The target is a Clostridium SIS domain-containing protein.

Target sequence: MEIMKERDFYDVFELVEKADKNYVYGSGAVQKNAAKDLKRSMIFGNKLIYVIEGREETNIILDALSSKDIFFLLSLSGNNLFMNEFAQKLKEKDVKIISITQVGNNELASISDISLQFYTHPISVGENKTKLYSTTQFFLINQILLLKYLEYR

Starting minibinder: MERRANRIYIIIILYDGGKIFFAIYRGDPDGRLRVTEVVEVRDESVEVVEDPPEEFLEEVEEAFEAVEEL

The two are predicted to dock like this:
Amino acid sequence: MEIMKERDFYDVFELVEKADKNYVYGSGAVQKNAAKDLKRSMIFGNKLIYVIEGREETNIILDALSSKDIFFLLSLSGNNLFMNEFAQKLKEKDVKIISITQVGNNELASISDISLQFYTHPISVGENKTKLYSTTQFFLINQILLLKYLEYR
Amino acid sequence: MERRANRIYIIIILYDGGKIFFAIYRGDPDGRLRVTEVVEVRDESVEVVEDPPEEFLEEVEEAFEAVEEL
């Protein structure tokens, strides 16, 4: 069987493999923790991702970025003003952008080269049927990305 | 600003019976999304679910329709 199967996320992984440097930035507290988790997870795939922690660092790193680099941008809504201004500056430098947001028609997705969007079905727990939405959606995405990356390489 | 023909993935994450499933849609902004695969996360791997139960597919479809209304 001739397989040139274009598997899901292989375009993501081609960008990751070709990039000179991989970066990640999260817009809020959960997203910043998920950015650190993505770095930690990808070490198991022998891939280093540089975490950019704060807004001031985004301005500093812009001078060092080039079209050989890629940025993962984690934003729940995809409509955070600072994040989207940063994404526009990345685009002006031809830095490839992979965004992770909740599902929806959002500005960050429209700027990105690849948009990963998640929806989590609520789960019921306990006898009272309390509905919980996963607060770990970004971390679950990180896990699927790692497992798929290990299949890809 | 013009919309781009970029790759979009929609990942529906379901937790059922102590197992984690991902239903992955792949498409571009101008095209229809199609389910490309459903995977089950196991200990150290992902496995494609060839014949997902119809109830699971209905939940995936309902989730996708709710998202499209946003």

All structures and binding outcomes here are computed rather than measured.

We begin with R3P+V35L. Binder R3 sits in a loop and V35 in strand 3, and neither keeps steady contact with the target. With these swaps, predicted binding improves. The new residues make no steady contact either, and although binder R26 now rests against target E6, the contacts hardly explain the gain. This mutant becomes the working design.

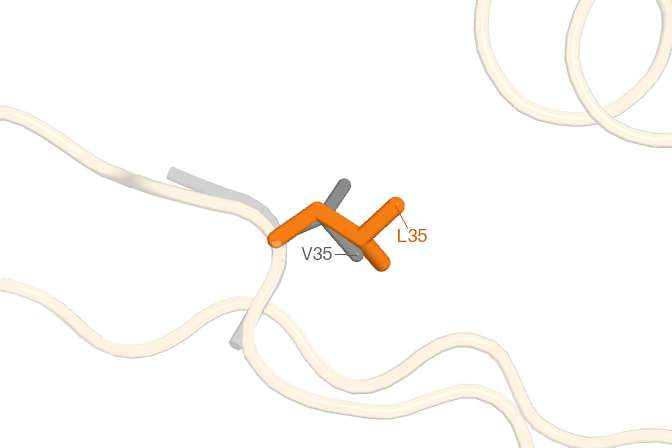
V35L has no target residue near enough to draw; in the close-ups, old side chains are gray, new ones orange and target residues blue. Throughout, dashed lines are the polar contacts of just the one model drawn; the text counts only contacts that most of the models share.

In L14H+R26E, the binder's strand 1 leucine starts against target H121, while its strand 2 arginine hydrogen-bonds to the backbone of target E6 and forms a salt bridge with D8. The predicted outcome is essentially unchanged affinity. H14 finds no steady partner, and E26 puts negative charge beside both target acids. That looks costly, so perhaps these contacts contribute little. Neither swap is kept.

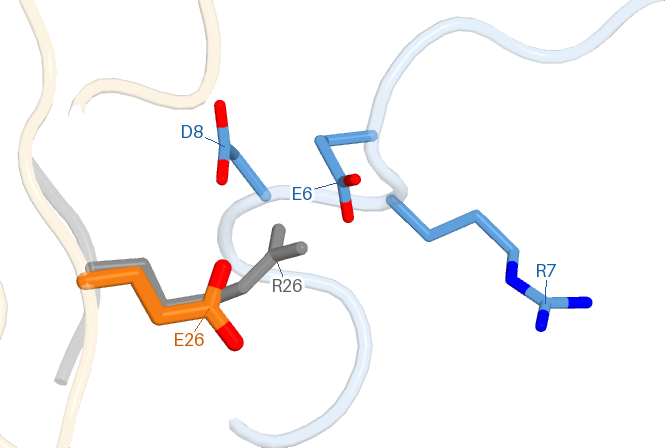
R26E beside target E6, R7 and D8.

The binder is next changed by F22W+A63V. Its F22, on strand 2, lies against target L140 and I144, and its helix residue A63 against target H121. What follows for predicted binding is severe impairment, and the mutant cannot be placed reliably. Both swaps add bulk at existing contacts, so crowding is plausible, though either could be responsible.

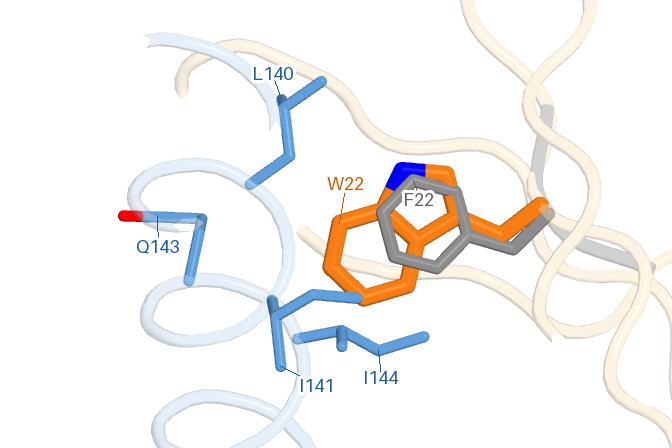
F22W laid onto the earlier pose, with target L140, I141, Q143 and I144.

Now take Y9M+A66V. Binder Y9, in strand 1, touches target D8, F9, D11, I114 and L116, hydrogen-bonds to D11 and the F9 backbone, and pairs its own backbone with S115 and Q117. Binder A66, in the helix, only grazes target Y119. If these swaps are made, the binder is expected to bind far worse. No dependable pose emerges. I suspect the methionine, which has neither the ring nor the hydroxyl of tyrosine, but the valine may contribute.

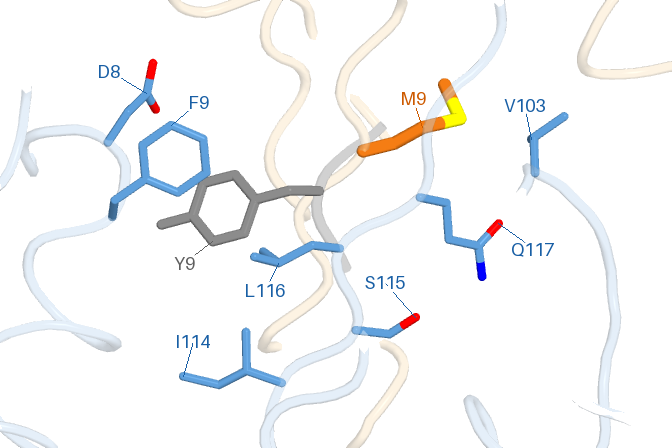
Y9M laid onto the earlier pose, near target D8, F9, I114 and L116.

E44R+L70G alters two binder loop residues at the fringe: E44 brushes target L147, and the terminal L70 brushes target V103, N105 and Y119. The modelled interface afterward is plausibly much less stable, again without a trustworthy pose. Such light contacts do not account for so large a loss, and the working design stands.

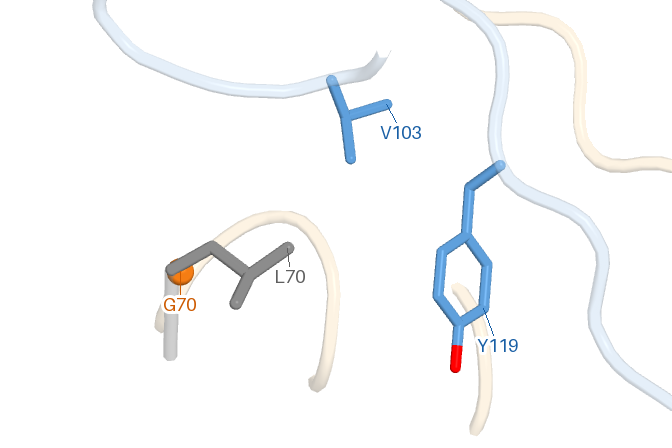
L70G beside target V103 and Y119.

In I12Y+F22Y+S45V, binder I12 on strand 1 lightly touches target Y119 and H121, F22 rests on target L140 and I144, and loop residue S45 skims target L147. With these swaps, predicted binding weakens. Binder Y12 packs more fully and Y22 adds a hydrogen bond to the target L140 backbone, but V45 has no steady contact and binder I13 loses its backbone bond to target H121. The added bulk may come at the expense of strand pairing.

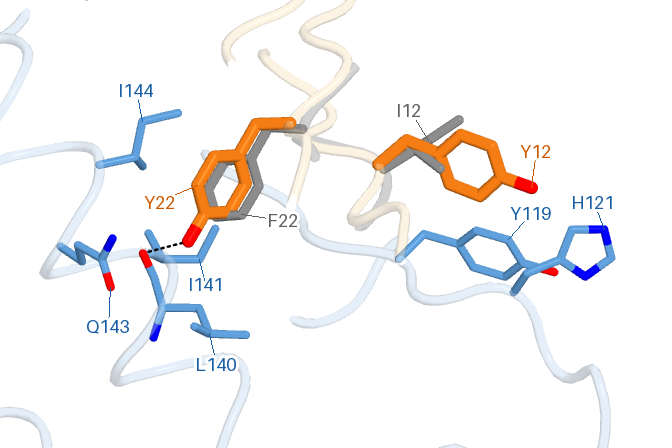
F22Y and I12Y with target Y119, H121, L140 and I144.

Next comes T36L+V60L+A66D. Binder T36, on strand 3, hydrogen-bonds to target D8; in the binder helix, V60 has no steady target contact and A66 just reaches target Y119. The prediction is a gain of affinity. Binder D66 now packs against target Y119 and hydrogen-bonds to it, L36 leans on target D8, and L60 stays off the interface. Binder R34 also gains a salt bridge to target E6, while R26 loses its own to target D8. A carboxylate suits a tyrosine hydroxyl, which may explain part of the gain. All three swaps carry forward.

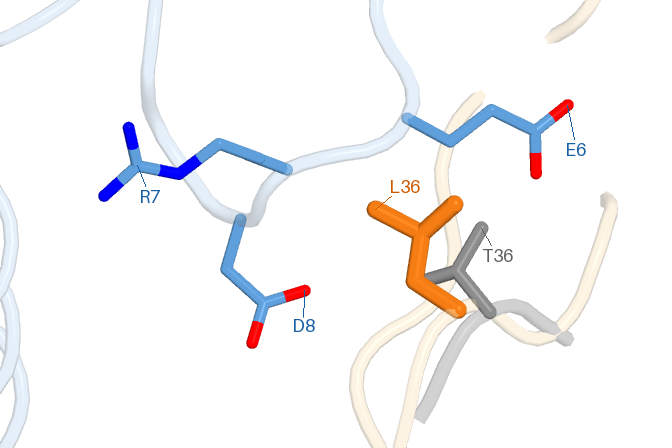
T36L beside target E6, R7 and D8.

I8T+I11E changes the binder's first strand. I8 grazes target S115 and Q117, whereas I11 nestles against target F9 and I141 and pairs its backbone with Q117 and Y119. The computed consequence is a large impairment of binding, with no reliable pose. The likeliest cause is the cost of pushing a charged glutamate into a hydrophobic site.

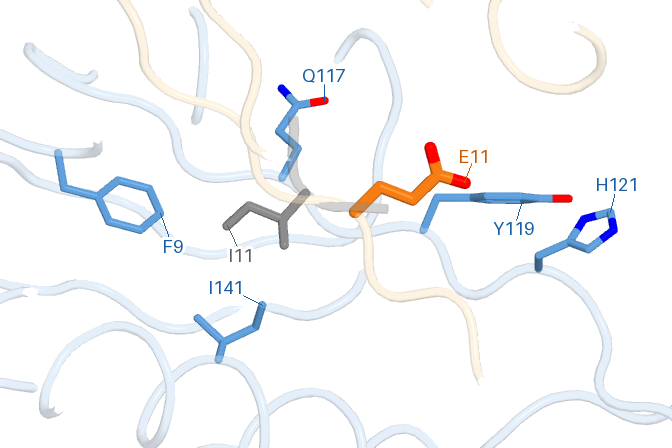
I11E laid onto the earlier pose, among target F9, Q117, Y119 and I141.

For L36W+A63V, binder L36 starts against target D8, and A63 against target Y119 and H121. If both are swapped, the binder is predicted to bind worse. The larger side chains keep the same partners, but contacts go elsewhere, including binder I10 with target Q117 and binder R34 with target E6. Extra volume seems to disturb the fit. Since a pose survives with V63 here, F22W looks the stronger suspect in the earlier pair.

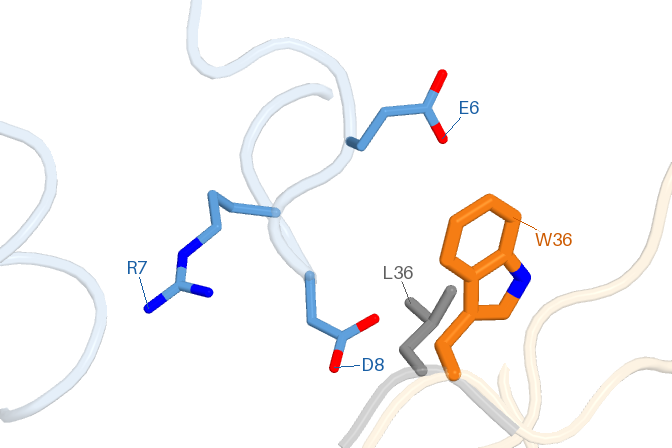
L36W beside target E6, R7 and D8.

Y15V+V41K replaces a binder strand 1 tyrosine lying on target I123 and a strand 3 valine just within reach of target Q143 and L147. The modelled interface after these swaps is plausibly more stable. V15 still meets target I123, and K41 lies along target L140 and Q143. Lysine's long aliphatic stem may supply packing that valine is too short for, while the ring at 15 appears dispensable. Both join the working design.

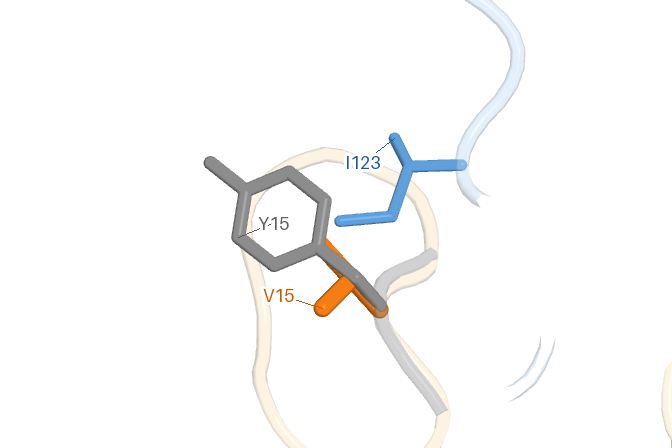
Y15V beside target I123.

Y9F+L36D+A63L returns to binder Y9, with its hydrogen bonds to target D11 and the F9 backbone, along with L36 on target D8 and A63 on target H121. With this trio, predicted binding weakens sharply. The phenylalanine keeps the strand pairing and much of the packing but loses both of those hydrogen bonds. Binder D36 only skims target E6, R7 and D8, while L63 stays on target H121. The missing hydroxyl may matter, as may an acid placed near other acids.

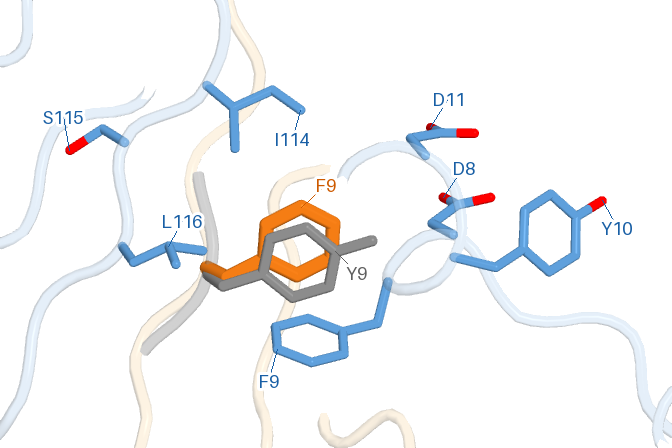
Y9F among target D8, F9, D11, I114 and L116.

In I24L+R26L+L70H, binder I24 on strand 2 sits against target D8 and F9, R26 brushes target K5, E6 and R7, and L70 now rests on target V103 and Y119. The predicted outcome is a loss of affinity. L24 merely grazes target K148, L26 has no steady partner, and H70 keeps only target V103. Thinner packing on the target's F9 and Y119 rings is a reasonable explanation.

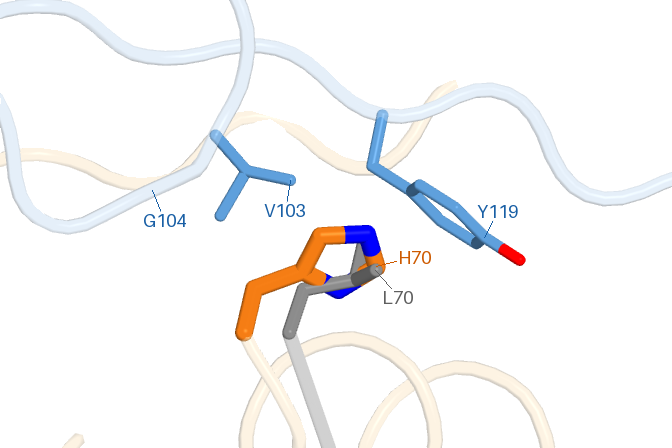
L70H beside target V103, G104 and Y119.

The binder is then changed by R4W+I24L; its loop residue R4 touches target S110, and I24 touches target D8 and F9. What follows is a large predicted impairment. W4 moves onto target L15 and I114, L24 keeps only target D8, and binder V15 loses target I123. Both mutants carrying I24L give up that residue's contact with target F9, hinting that isoleucine's shape matters, though neither tests it alone.

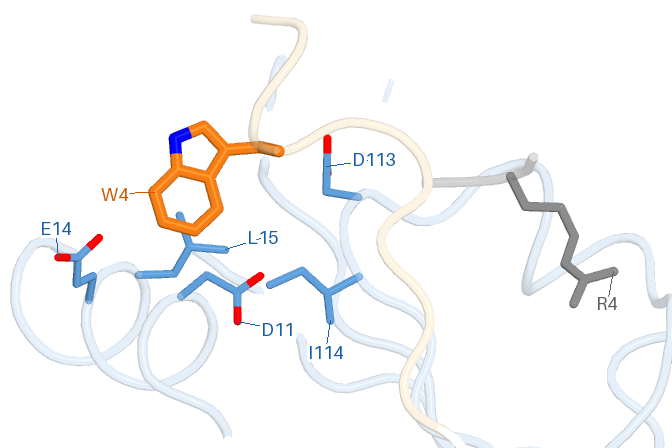
R4W, with the old binder laid onto the new pose, near target D11, E14, L15 and I114.

Consider I11V+S45T. Binder I11 contacts target F9, L116 and I141, and S45 skims target L147. If these swaps are made, the binder is expected to bind about equally well. V11 loses target L116 but keeps its other partners and its backbone pairing, and T45 behaves like the serine. Set beside I11E, this suggests that position 11 needs hydrophobicity more than an exact size. The working design stays as it is.

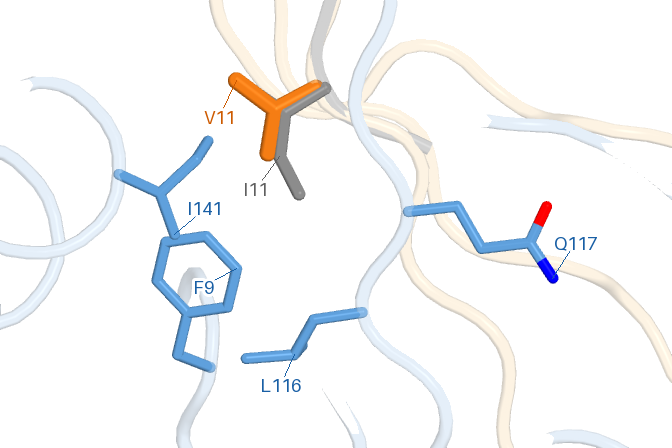
I11V among target F9, L116, Q117 and I141.

In I8T+E59A, binder I8 lightly touches target S115, and helix residue E59 lies against target H121. The resulting modelled interface is plausibly more stable. T8 remains peripheral, while binder A59 and L14 both shift from target H121 to I123. Binder V15 gives up packing on target I123 but gains a backbone hydrogen bond with H121. A small side chain at 59 may let the strands pair further along. Both swaps are kept, and the tolerance of T8 points to I11E as the earlier culprit.

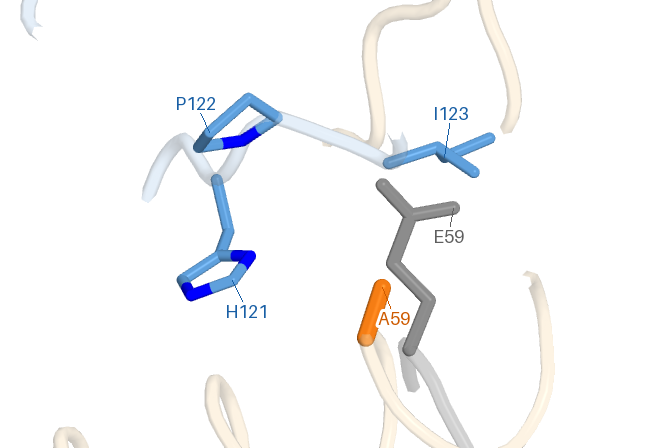
E59A beside target H121, P122 and I123.

L14M+F56N alters two binder residues that meet target I123, one from strand 1 and one from the helix. With this pair, computed binding weakens greatly. M14 only grazes target H121, N56 has no steady contact, and binder V15 loses its backbone bonds to target H121 and I123. I infer that hydrophobic packing around that isoleucine holds this end of the strand in place.

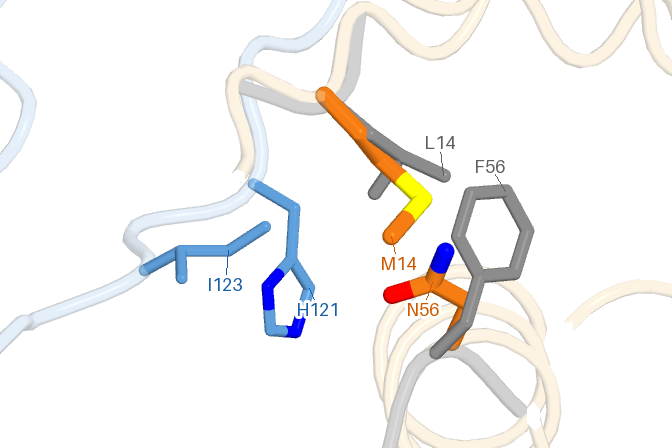
L14M and F56N with target H121 and I123.

For S45T+E55W, binder S45 brushes target L147 and helix residue E55 rests on target I123. The prediction is a large loss of affinity. T45 keeps its light touch, but W55 finds no steady partner and the pose shifts, separating binder Y9 from target F9. Since S45T appeared in a neutral mutant, the bulky tryptophan is the likelier cause.

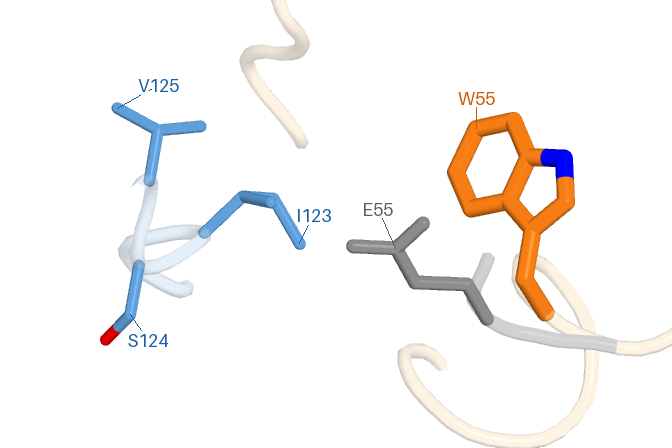
E55W beside target I123, S124 and V125.

L36R+A59L changes the binder where L36 meets target D8 and A59 meets target I123. Predicted binding is impaired. R36 forms a salt bridge with target D8 and a hydrogen bond to the E6 backbone, yet L59 only brushes target H121, binder L14 loses target I123, and V15 loses its backbone bond to target H121. Restoring bulk at 59 probably loosens the pairing by more than the new charge pair repays.

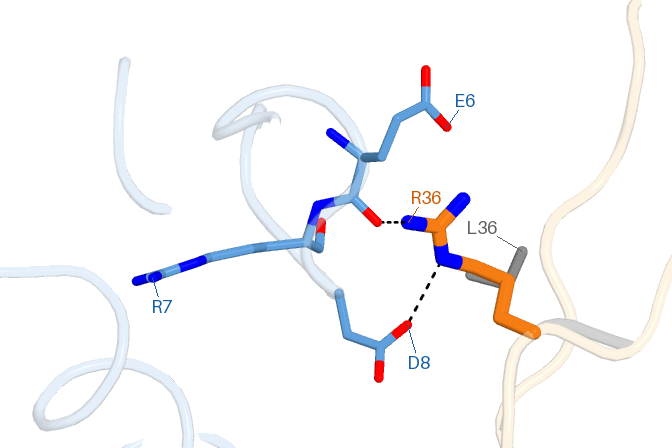
L36R beside target E6, R7 and D8.

The best design overall is therefore R3P+I8T+Y15V+V35L+T36L+V41K+E59A+V60L+A66D, which has a confidently modelled interface and is predicted to bind far better than the start.

Final sequence: MEPRANRTYIIIILVDGGKIFFAIYRGDPDGRLRLLEVVEKRDESVEVVEDPPEEFLEALEEAFEDVEEL

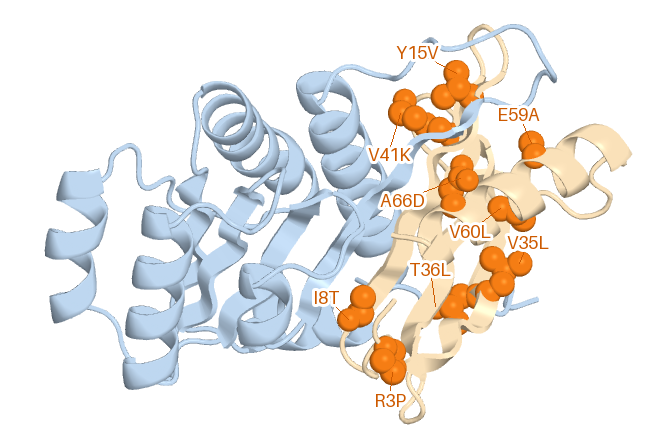
The whole final complex, with the target pale blue, the binder pale orange and side chains that differ from the start as orange spheres.

The predictions favor a binder whose first strand pairs with the target backbone from S115 to I123, through binder positions 7, 9, 11, 13 and 15. Along that strand they favor tyrosine at 9, offering both a ring and a hydroxyl, and branched hydrophobic residues at 11, 13 and 15. On strand 2, phenylalanine at 22 suits target L140 and I144, and isoleucine at 24 suits target F9. Around target I123, the preferred binder arrangement is hydrophobic L14 and F56 with a small alanine at 59. Target Y119 is met by binder A63, a hydrogen-bond acceptor at 66, and aliphatic V67 and L70, while binder L36 and K41 add packing on target D8 and L140 respectively.

Because the swaps come in groups, each preference is an inference. With that caution, the predictions argue against charge at binder position 11, losing the tyrosine at 9, stripping hydrophobic packing from 56 or 70, and adding bulk at 22, 55, 59 or 63. They also favor preserving the backbone pairing over gaining an attractive side-chain contact at its expense.